Substitutions in an antibody Fv against acylphosphatase

The target is acylphosphatase from Chlorobaculum tepidum: MTEKRVHIIVSGLVQGVGFRMFVLREASARSLSGWTRNLPDGTVEVEAQGDSGRVDELIRQIRIGPSRSSVTSIKVKEIEVDTSCREFRILT

The starting Fv, numbered sequentially along each chain: VH: QVQLVQSGAEVKKPGASVKVSCKASGYTDYWDDTHWVRQAPGQGLEWMGRIDLESNIKKYAPRLQDRVTMTRDTSTSTVYMELSSLRSEDTAVYYCARGFYHSPMQYWGQGTTVTVSS VL: DVVMTQSPLSLPVTLGQPASISCKSSQSLVYPFGSNLLHWFQQRPGQSPRRLIYKAANRASGVPDRFSGSGSGTDFTLKISRVEAEDVGVYYCMQNLQAPYTFGQGTRLEIK

The two are predicted to dock like this:
């Protein structure tokens, strides 16, 4: 089991469509820690950490998004782990 | 592994400009920020600014903002810092450092000594 | 500007004994979900700075486990559990939550 952390920027029709709740549900179902928030430029920012395979599954779900969303691009970068993260939460 | 190699030492007169280069060699991540940090003799560290390598957006320390310019050349993985209107107080070692936004300055260059004397 | 205040500024330590360095910020350094954008650097004599700790408590790759960081908000601590001769140098905390990014004054660690 290899742990990793990723930083994700999601672009498209992704705010106001339940995207952050979608990410919270998908991340929590996979026991991932991290957070998601809306950015002022209309994108959704996500950081997620946990089992590498499960992080990859979350990324695949984010590319799909909830039914009301329209994801036009996703930018993913592997980043250094953060041992202070224990849960997945929505930030305001 | 990843190394940041800076240009060599410089001796300058007051009023001149200096341009220091910082080249990444080995494996590199072009999405990192490059920071410039200087250290006057016997003093602490002073942040000068950063350049976002992907977007080319720059942020300078307000104290230096009218004298400092940062540029990049992505084809050579090189970042430049230019400081104009040099004064004796600018005598320092100048470091470049790269890292991701939230966990900055993972890699450091060897430093470039700039001496400003009349 | 966020002011970073270290104490002590000079830290003589007996070999093999623990050392502790305090860093206080003039503003909270909390970033989303409890992350703190507070980092620790070591500068050995004649060398470039080296990152030891990122985000308050995460040890950088290749850093010995005798180094640890803790704290949150405005109060942070770097600890060395057993000081070795190679630990001589100056230690800086730094914040990158708000530009201009700022360092503490430095703490000079010496073997007494």
């Amino acid at each position: 089991m290899t742990e990793k952390r990723v930083h994700i920027i999601v672009s498209g029709l992704v705010q106001g469509v339940g995207f952050r709740m979608f990410v919270l549900r998908e991340a929590s179902a996979r026991s991932l820690s991290g957070w998601t928030r809306n950015l002022p430029d209309g994108t959704v920012e996500v950081e997620a950490q946990g089992d590498s395979g499960r992080v990859d599954e979350l990324i695949r779900q984010i590319r799909i998004g909830p039914s009301r969303s329209s994801v036009t691009s996703i930018k993913v970068k592997e980043i250094e782990v953060d041992t202070s993260c224990r849960e997945f939460r929505i930030l305001t | 592994q990843v190394q940041l190699v800076q240009s060599g030492a410089e001796v300058k007169k007051p009023g001149a400009s200096v341009k220091v280069s910082c080249k990444a060699s080995g494996y590199t991540d072009y999405w990192d920020d490059t920071h410039w940090v200087r250290q006057a003799p016997g003093q602490g560290l002073e942040w000068m600014g950063r350049i976002d390598l992907e977007s080319n957006i720059k942020k300078y320390a307000p104290r230096l903002q009218d004298r400092v310019t940062m540029t990049r050349d992505t084809s050579t993985s090189t970042v430049y810092m230019e400081l104009s209107s040099l004064r004796s107080e600018d005598t320092a070692v100048y470091y470049c450092a790269r890292g991701f936004y939230h966990s900055p300055m993972q890699y450091w260059g060897q430093g470039t000594t700039v001496t400003v004397s009349s | 500007d966020v002011v970073m205040t270290q104490s002590p500024l000079s830290l003589p330590v007996t070999l093999g004994q623990p050392a502790s360095i305090s860093c206080k910020s003039s503003q909270s350094l909390v970033y989303p979900f409890g992350s703190n954008l507070l980092h620790w650097f070591q500068q050995r004599p004649g060398q470039s700075p080296r990152r030891l700790i990122y985000k308050a408590a995460n040890r950088a790759s290749g850093v010995p486990d005798r180094f640890s960081g803790s704290g949150s908000g405005t109060d942070f601590t770097l600890k060395i559990s057993r000081v070795e001769a190679e630990d001589v140098g100056v230690y800086y905390c730094m914040q990158n939550l708000q530009a201009p990014y700022t360092f503490g004054q430095g703490t000079r660690l010496e073997i007494k």

All structures and outcomes here are predicted by computation, and none has been measured.

Design 1. Heavy F100Y scores about level with the baseline, which is the starting Fv. In CDR-H3, heavy Phe100 rests against target His7, Lys77 and Ile79. Tyrosine keeps His7 and Ile79 and adds a hydrogen bond to target Glu47, but leaves Lys77, which also loses its salt bridge to heavy Asp29. The changes may cancel, and phenylalanine stays.

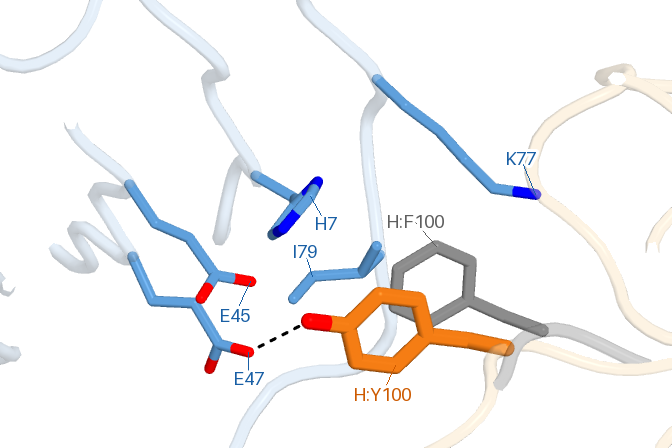
Heavy F100Y among target His7, Glu47, Lys77 and Ile79, with the old side chain gray, the new one orange and target residues blue. Dashes in these pictures mark polar contacts in a single prediction; a bond that most other predictions lack is treated as absent in the text.

Design 2. Heavy S103N with light N58K brings a large predicted loss. In the baseline, heavy Ser103 in CDR-H3 hydrogen-bonds to target Glu80, while light Asn58 in CDR-L2 lies against target Asp82 and bonds to the backbone and side chain of Thr83. A long lysine is unlikely to reproduce that amide's bonds, but the variant cannot be placed reliably on the target, and either substitution could be responsible.

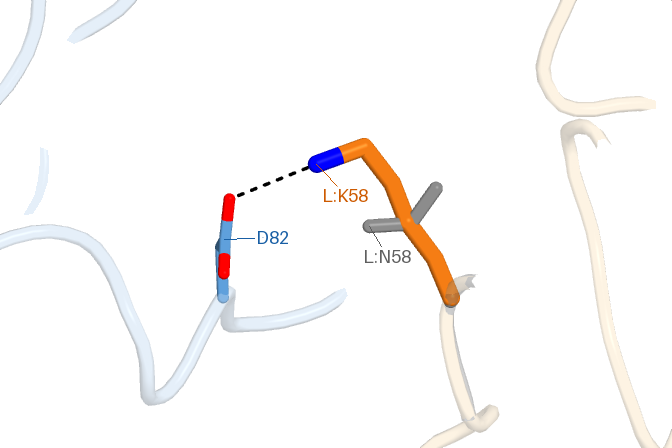
Light N58K near target Asp82, with the old binder laid onto the new pose.

Design 3. Heavy E54I with heavy Q106A probably underperforms in silico. Heavy Glu54 in CDR-H2 forms a salt bridge with target Lys75, whereas isoleucine only grazes Lys77. Alanine at heavy 106, in CDR-H3, gives up a faint contact with target Glu80. The binder also shifts, and heavy Asp29 and Asp32 lose their salt bridges to target Lys77, which may matter more than either local change.

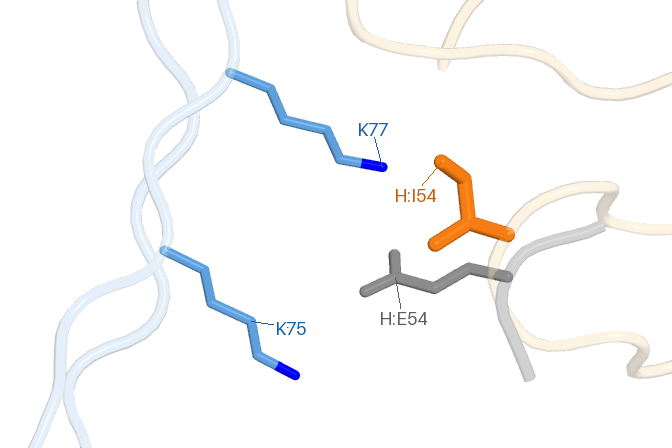
Heavy E54I with target Lys75 and Lys77.

Design 4. Heavy H102T gives a probable predicted loss. Heavy His102 in CDR-H3 hydrogen-bonds to target Glu47, while threonine finds no lasting partner, plausibly because it is too short to reach that strand. Heavy Trp31 also comes away from target Val76 and Lys77, and new contacts elsewhere do not seem to compensate.

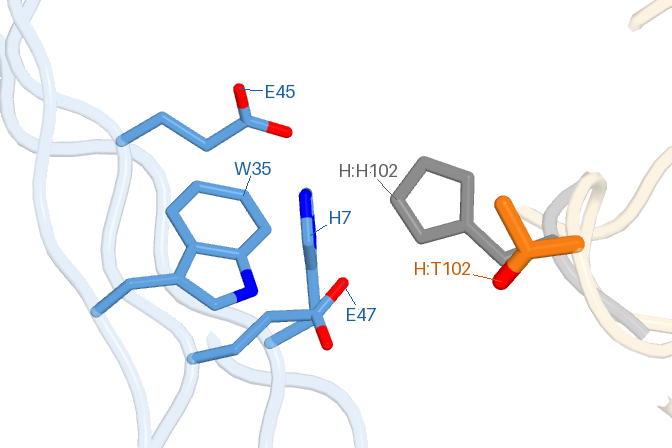
Heavy H102T with target His7, Trp35, Glu45 and Glu47.

Design 5. Light S35T leaves the prediction essentially unchanged. Serine and threonine both offer a hydroxyl from this CDR-L1 position, and both hydrogen-bond to target Asp82. The extra methyl group appears tolerated without being useful, so the baseline keeps serine.

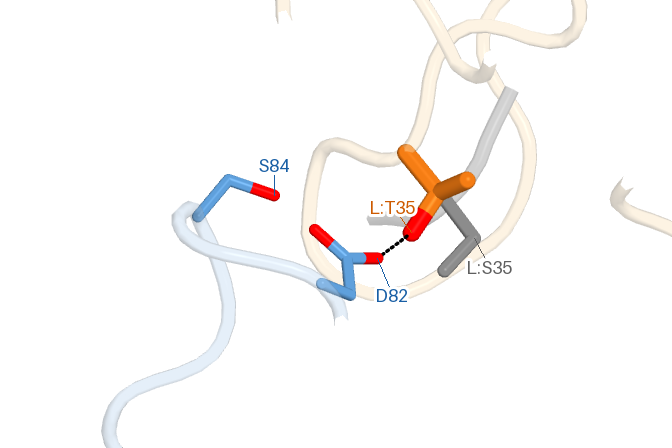
Light S35T beside target Asp82 and Ser84.

Design 6. Heavy E54T scores on a par with the baseline and is not kept. The salt bridge to target Lys75 disappears, and threonine makes no consistent contact of its own. Heavy Tyr30, however, now lies against Lys75 and bonds to its backbone. The bridge therefore seems dispensable, at least when another residue takes up the contact.

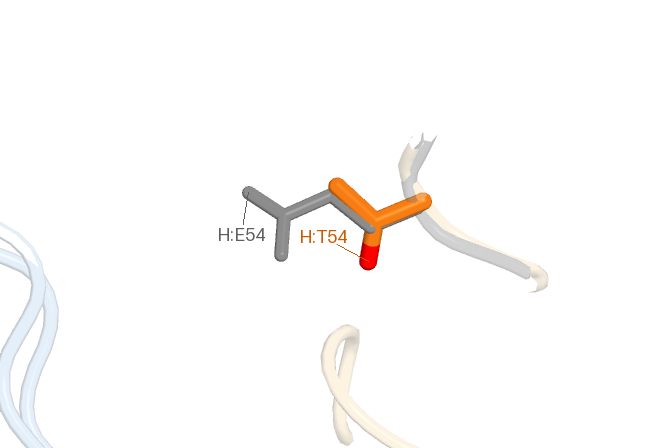
Heavy E54T, with the old binder laid onto the new pose and no target residue close enough to draw.

Design 7. Light F33P scores far below the baseline. Light Phe33 in CDR-L1 nestles against target Trp35, Arg89 and Leu91, and the proline variant has no dependable pose. Proline removes the aromatic ring, but it also restricts the backbone and lacks an amide hydrogen, so a distorted loop is a plausible cause.

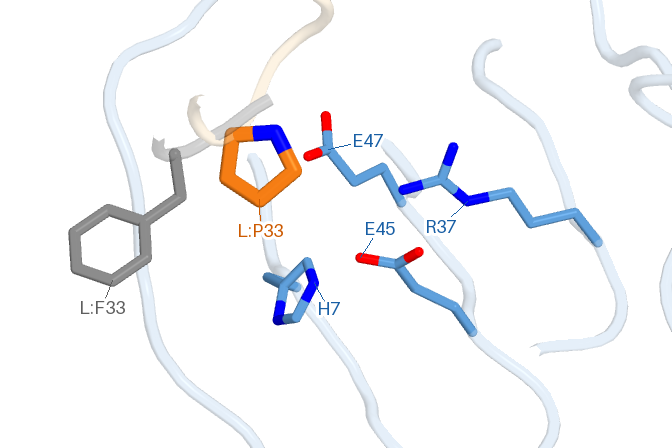
Light F33P with target His7, Arg37, Glu45 and Glu47, the old binder superimposed on the new pose.

Design 8. Together, heavy E54W and light K55Y underperform in silico. The pair removes the charges that bridge heavy Glu54 to target Lys75 and light Lys55, in CDR-L2, to target Asp82. Any relief of repulsion between light Lys55 and target Arg5 is evidently not enough. Since design 6 tolerates losing the Lys75 bridge, suspicion falls on the Asp82 bridge or the added bulk, but the pose is too uncertain to decide.

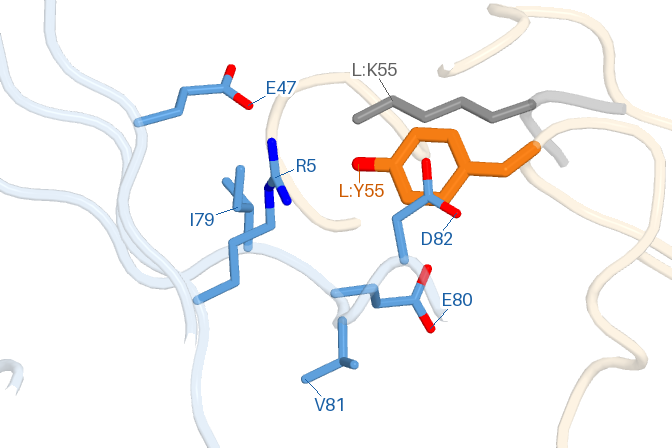
Light K55Y with target Arg5, Glu47 and Ile79 through Asp82.

Design 9. Combining light P32L and light Y54I produces a large predicted loss. Light Pro32 in CDR-L1 normally touches target Leu91. Light Tyr54, a framework residue, lies against target Glu80 and hydrogen-bonds to the backbone of Val81, and isoleucine offers neither its flat ring nor its hydroxyl. No trustworthy pose emerges to show what the new residues do.

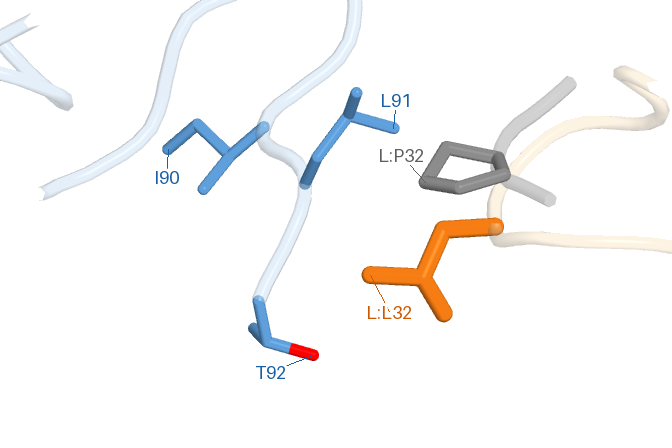
Light P32L near target Ile90, Leu91 and Thr92, with the old binder laid onto the new pose.

Design 10. Light P32L alone is about neutral in silico. Leucine leaves target Leu91 and merely brushes Arg37, while heavy Tyr30 picks up contacts with target Ile9, Lys75 and Lys77. This tolerance points to light Y54I, alone or in combination, as the likely trouble in design 9. The starting Fv remains the baseline.

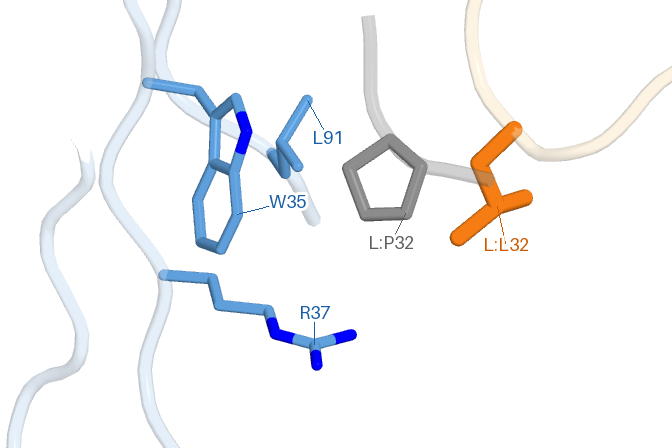
Light P32L with target Trp35, Arg37 and Leu91.

Design 11. Heavy Y101R outperforms the baseline in silico and is carried forward. Heavy Tyr101 in CDR-H3 has no persistent contact with the target, and arginine sits near target Arg37, a like charge that should repel it. That contact does not explain the gain, although the nearby target Glu45 may offer a compensating negative charge.

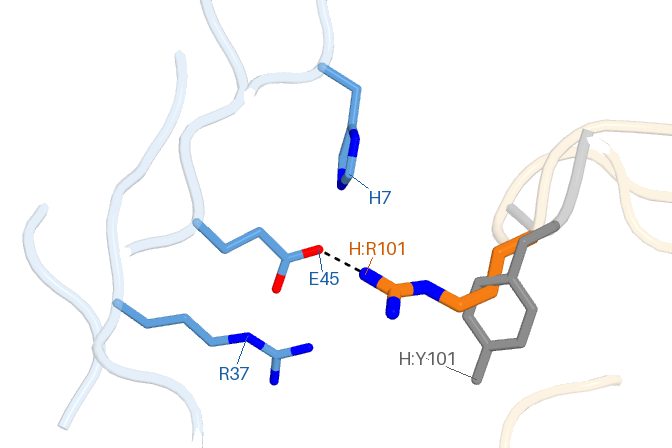
Heavy Y101R with target His7, Arg37 and Glu45.

Design 12. Heavy S103Q with heavy Q106R yields a predicted gain, and both join the baseline. Where serine made a hydrogen bond to target Glu80, glutamine lies along that residue and bonds to its backbone. Arginine turns the glancing contact of heavy Gln106 into close packing and a salt bridge with the same glutamate. Holding both backbone and side chain plausibly secures this target loop, though this comparison cannot divide the credit.

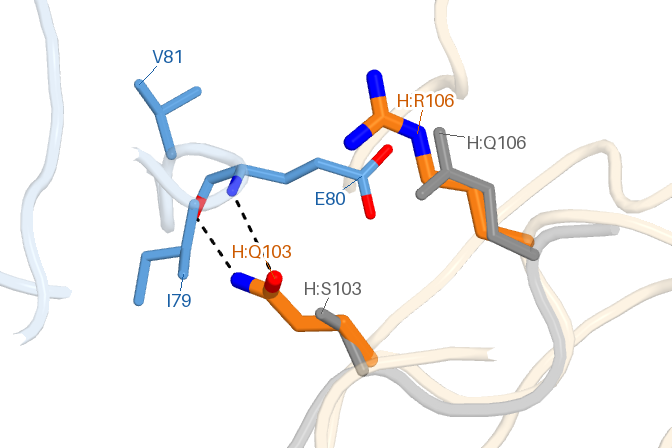
Heavy S103Q and Q106R with target Ile79, Glu80 and Val81.

Design 13. Heavy Q103H makes no appreciable difference to the prediction. Histidine reproduces both the packing on target Glu80 and the bond to its backbone, suggesting that these interactions matter more than which residue supplies them. Elsewhere, heavy Tyr30 replaces heavy Asp29 against target Lys77. Glutamine stays.

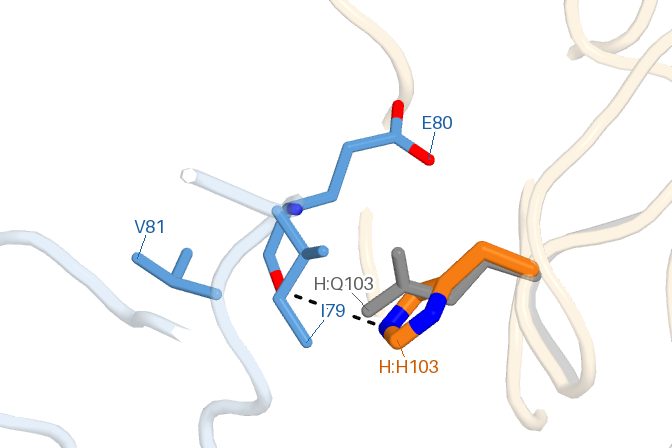
Heavy Q103H beside target Ile79, Glu80 and Val81.

Design 14. Heavy R106N with light F33Y probably scores below the baseline. Tyrosine retains the contacts with target Trp35, Arg89 and Leu91 and adds a hydrogen bond to Trp35. The short, neutral asparagine hardly reaches target Glu80, and heavy Asp32 also loses its bridge to target Lys77. The missing salt bridges are a reasonable explanation, but neither substitution is tested alone.

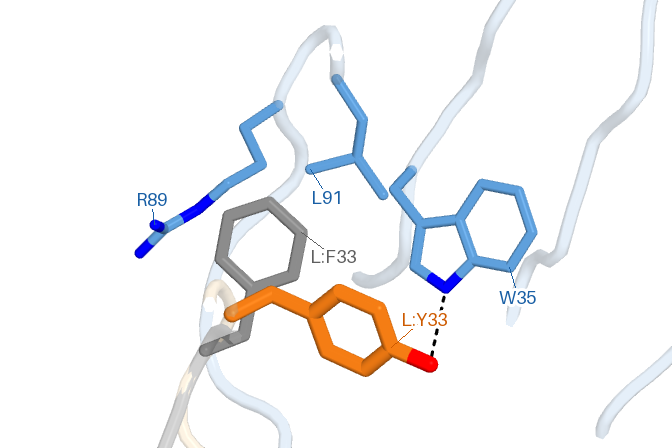
Light F33Y with target Trp35, Arg89 and Leu91.

Design 15. Heavy Q103S, a return to the starting residue, probably underperforms in silico. Serine still hydrogen-bonds to target Glu80 but lacks glutamine's packing and backbone bond, and heavy Asp32 and Phe100 lose their hold on target Lys77. Because heavy Arg106 remains, the result suggests that glutamine makes its own contribution in design 12.

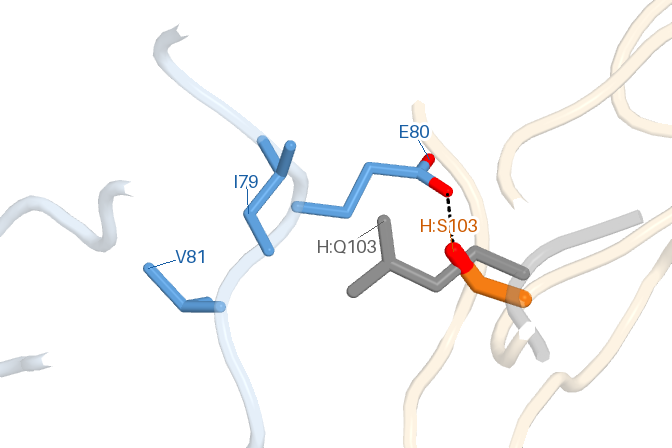
Heavy Q103S beside target Ile79, Glu80 and Val81.

Design 16. Heavy D32I scores about even with the baseline and is not adopted. In CDR-H1, a salt bridge to target Lys77 gives way to nonpolar contact, which lysine's long carbon chain allows. Heavy Trp31 leaves target Lys75 and Lys77 while heavy Tyr30 engages target His7, so this loop seems to have several comparable ways of meeting the target.

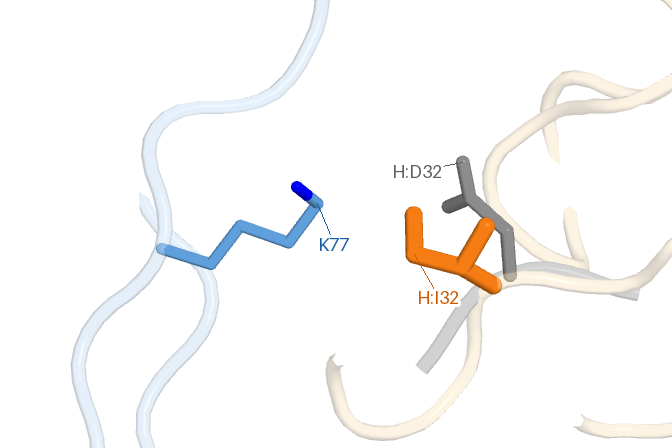
Heavy D32I with target Lys77.

Design 17. Light F33S scores above the baseline and is kept. Serine stays against target Trp35 but gives up the ring's packing on Arg89 and Leu91, and light Lys55 again approaches the like charge of target Arg5. These contacts do not account for the gain. The result does suggest that the ring is unnecessary, which fits a backbone problem for proline in design 7, although the baselines differ.

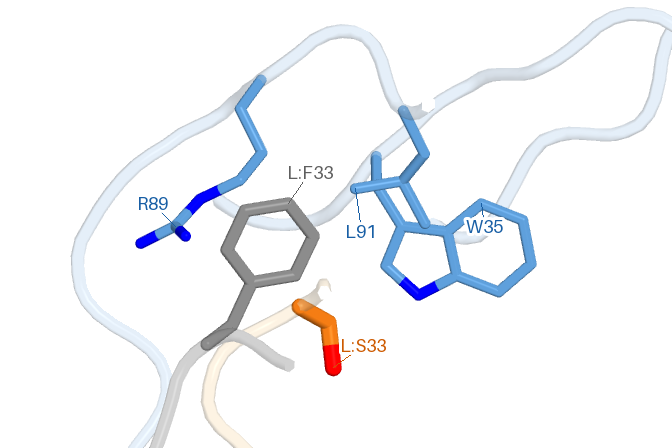
Light F33S with target Trp35, Arg89 and Leu91.

The best design overall is design 17, which carries heavy Y101R, S103Q and Q106R with light F33S and scores far above the start in silico: VH: QVQLVQSGAEVKKPGASVKVSCKASGYTDYWDDTHWVRQAPGQGLEWMGRIDLESNIKKYAPRLQDRVTMTRDTSTSTVYMELSSLRSEDTAVYYCARGFRHQPMRYWGQGTTVTVSS VL: DVVMTQSPLSLPVTLGQPASISCKSSQSLVYPSGSNLLHWFQQRPGQSPRRLIYKAANRASGVPDRFSGSGSGTDFTLKISRVEAEDVGVYYCMQNLQAPYTFGQGTRLEIK

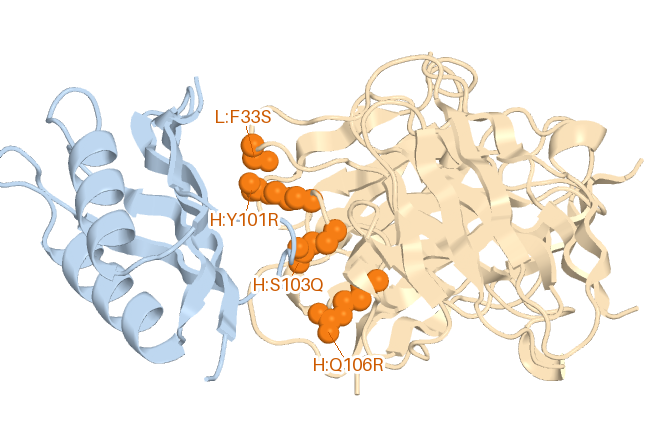
The whole final complex, with the target pale blue, the binder pale orange and side chains that differ from the start as orange spheres.

The predictions favor a binder that surrounds the target's acidic loop from Glu80 to Thr83. In the confidently modelled final interface, heavy Arg106 and light Arg51 form salt bridges with target Glu80, and heavy 103 reaches its backbone, a role that suits glutamine or histidine. Light Tyr54 supplies a ring against target Glu80 and a bond to the Val81 backbone. Target Asp82 takes a positive charge from light Lys55 and a small hydroxyl side chain at light 35, while the amide of light Asn58 holds target Thr83.

On the target's strands, the predictions favor an aromatic ring at heavy 100 against His7 and Ile79, and probably histidine over threonine at heavy 102. They prefer arginine at heavy 101, which in the final model hydrogen-bonds to target His7 and forms a salt bridge with Glu45. A small serine at light 33 suffices beside target Trp35. Heavy Asp32 and Glu54 pair with target Lys77 and Lys75, though each charge appears replaceable.

The predictions argue against proline at light 33 and, less firmly, against shortening heavy 103 or 106. Replacing light Tyr54, Lys55 or Asn58 also looks risky, with the caution that the evidence for these, as for heavy 106, comes only from paired substitutions.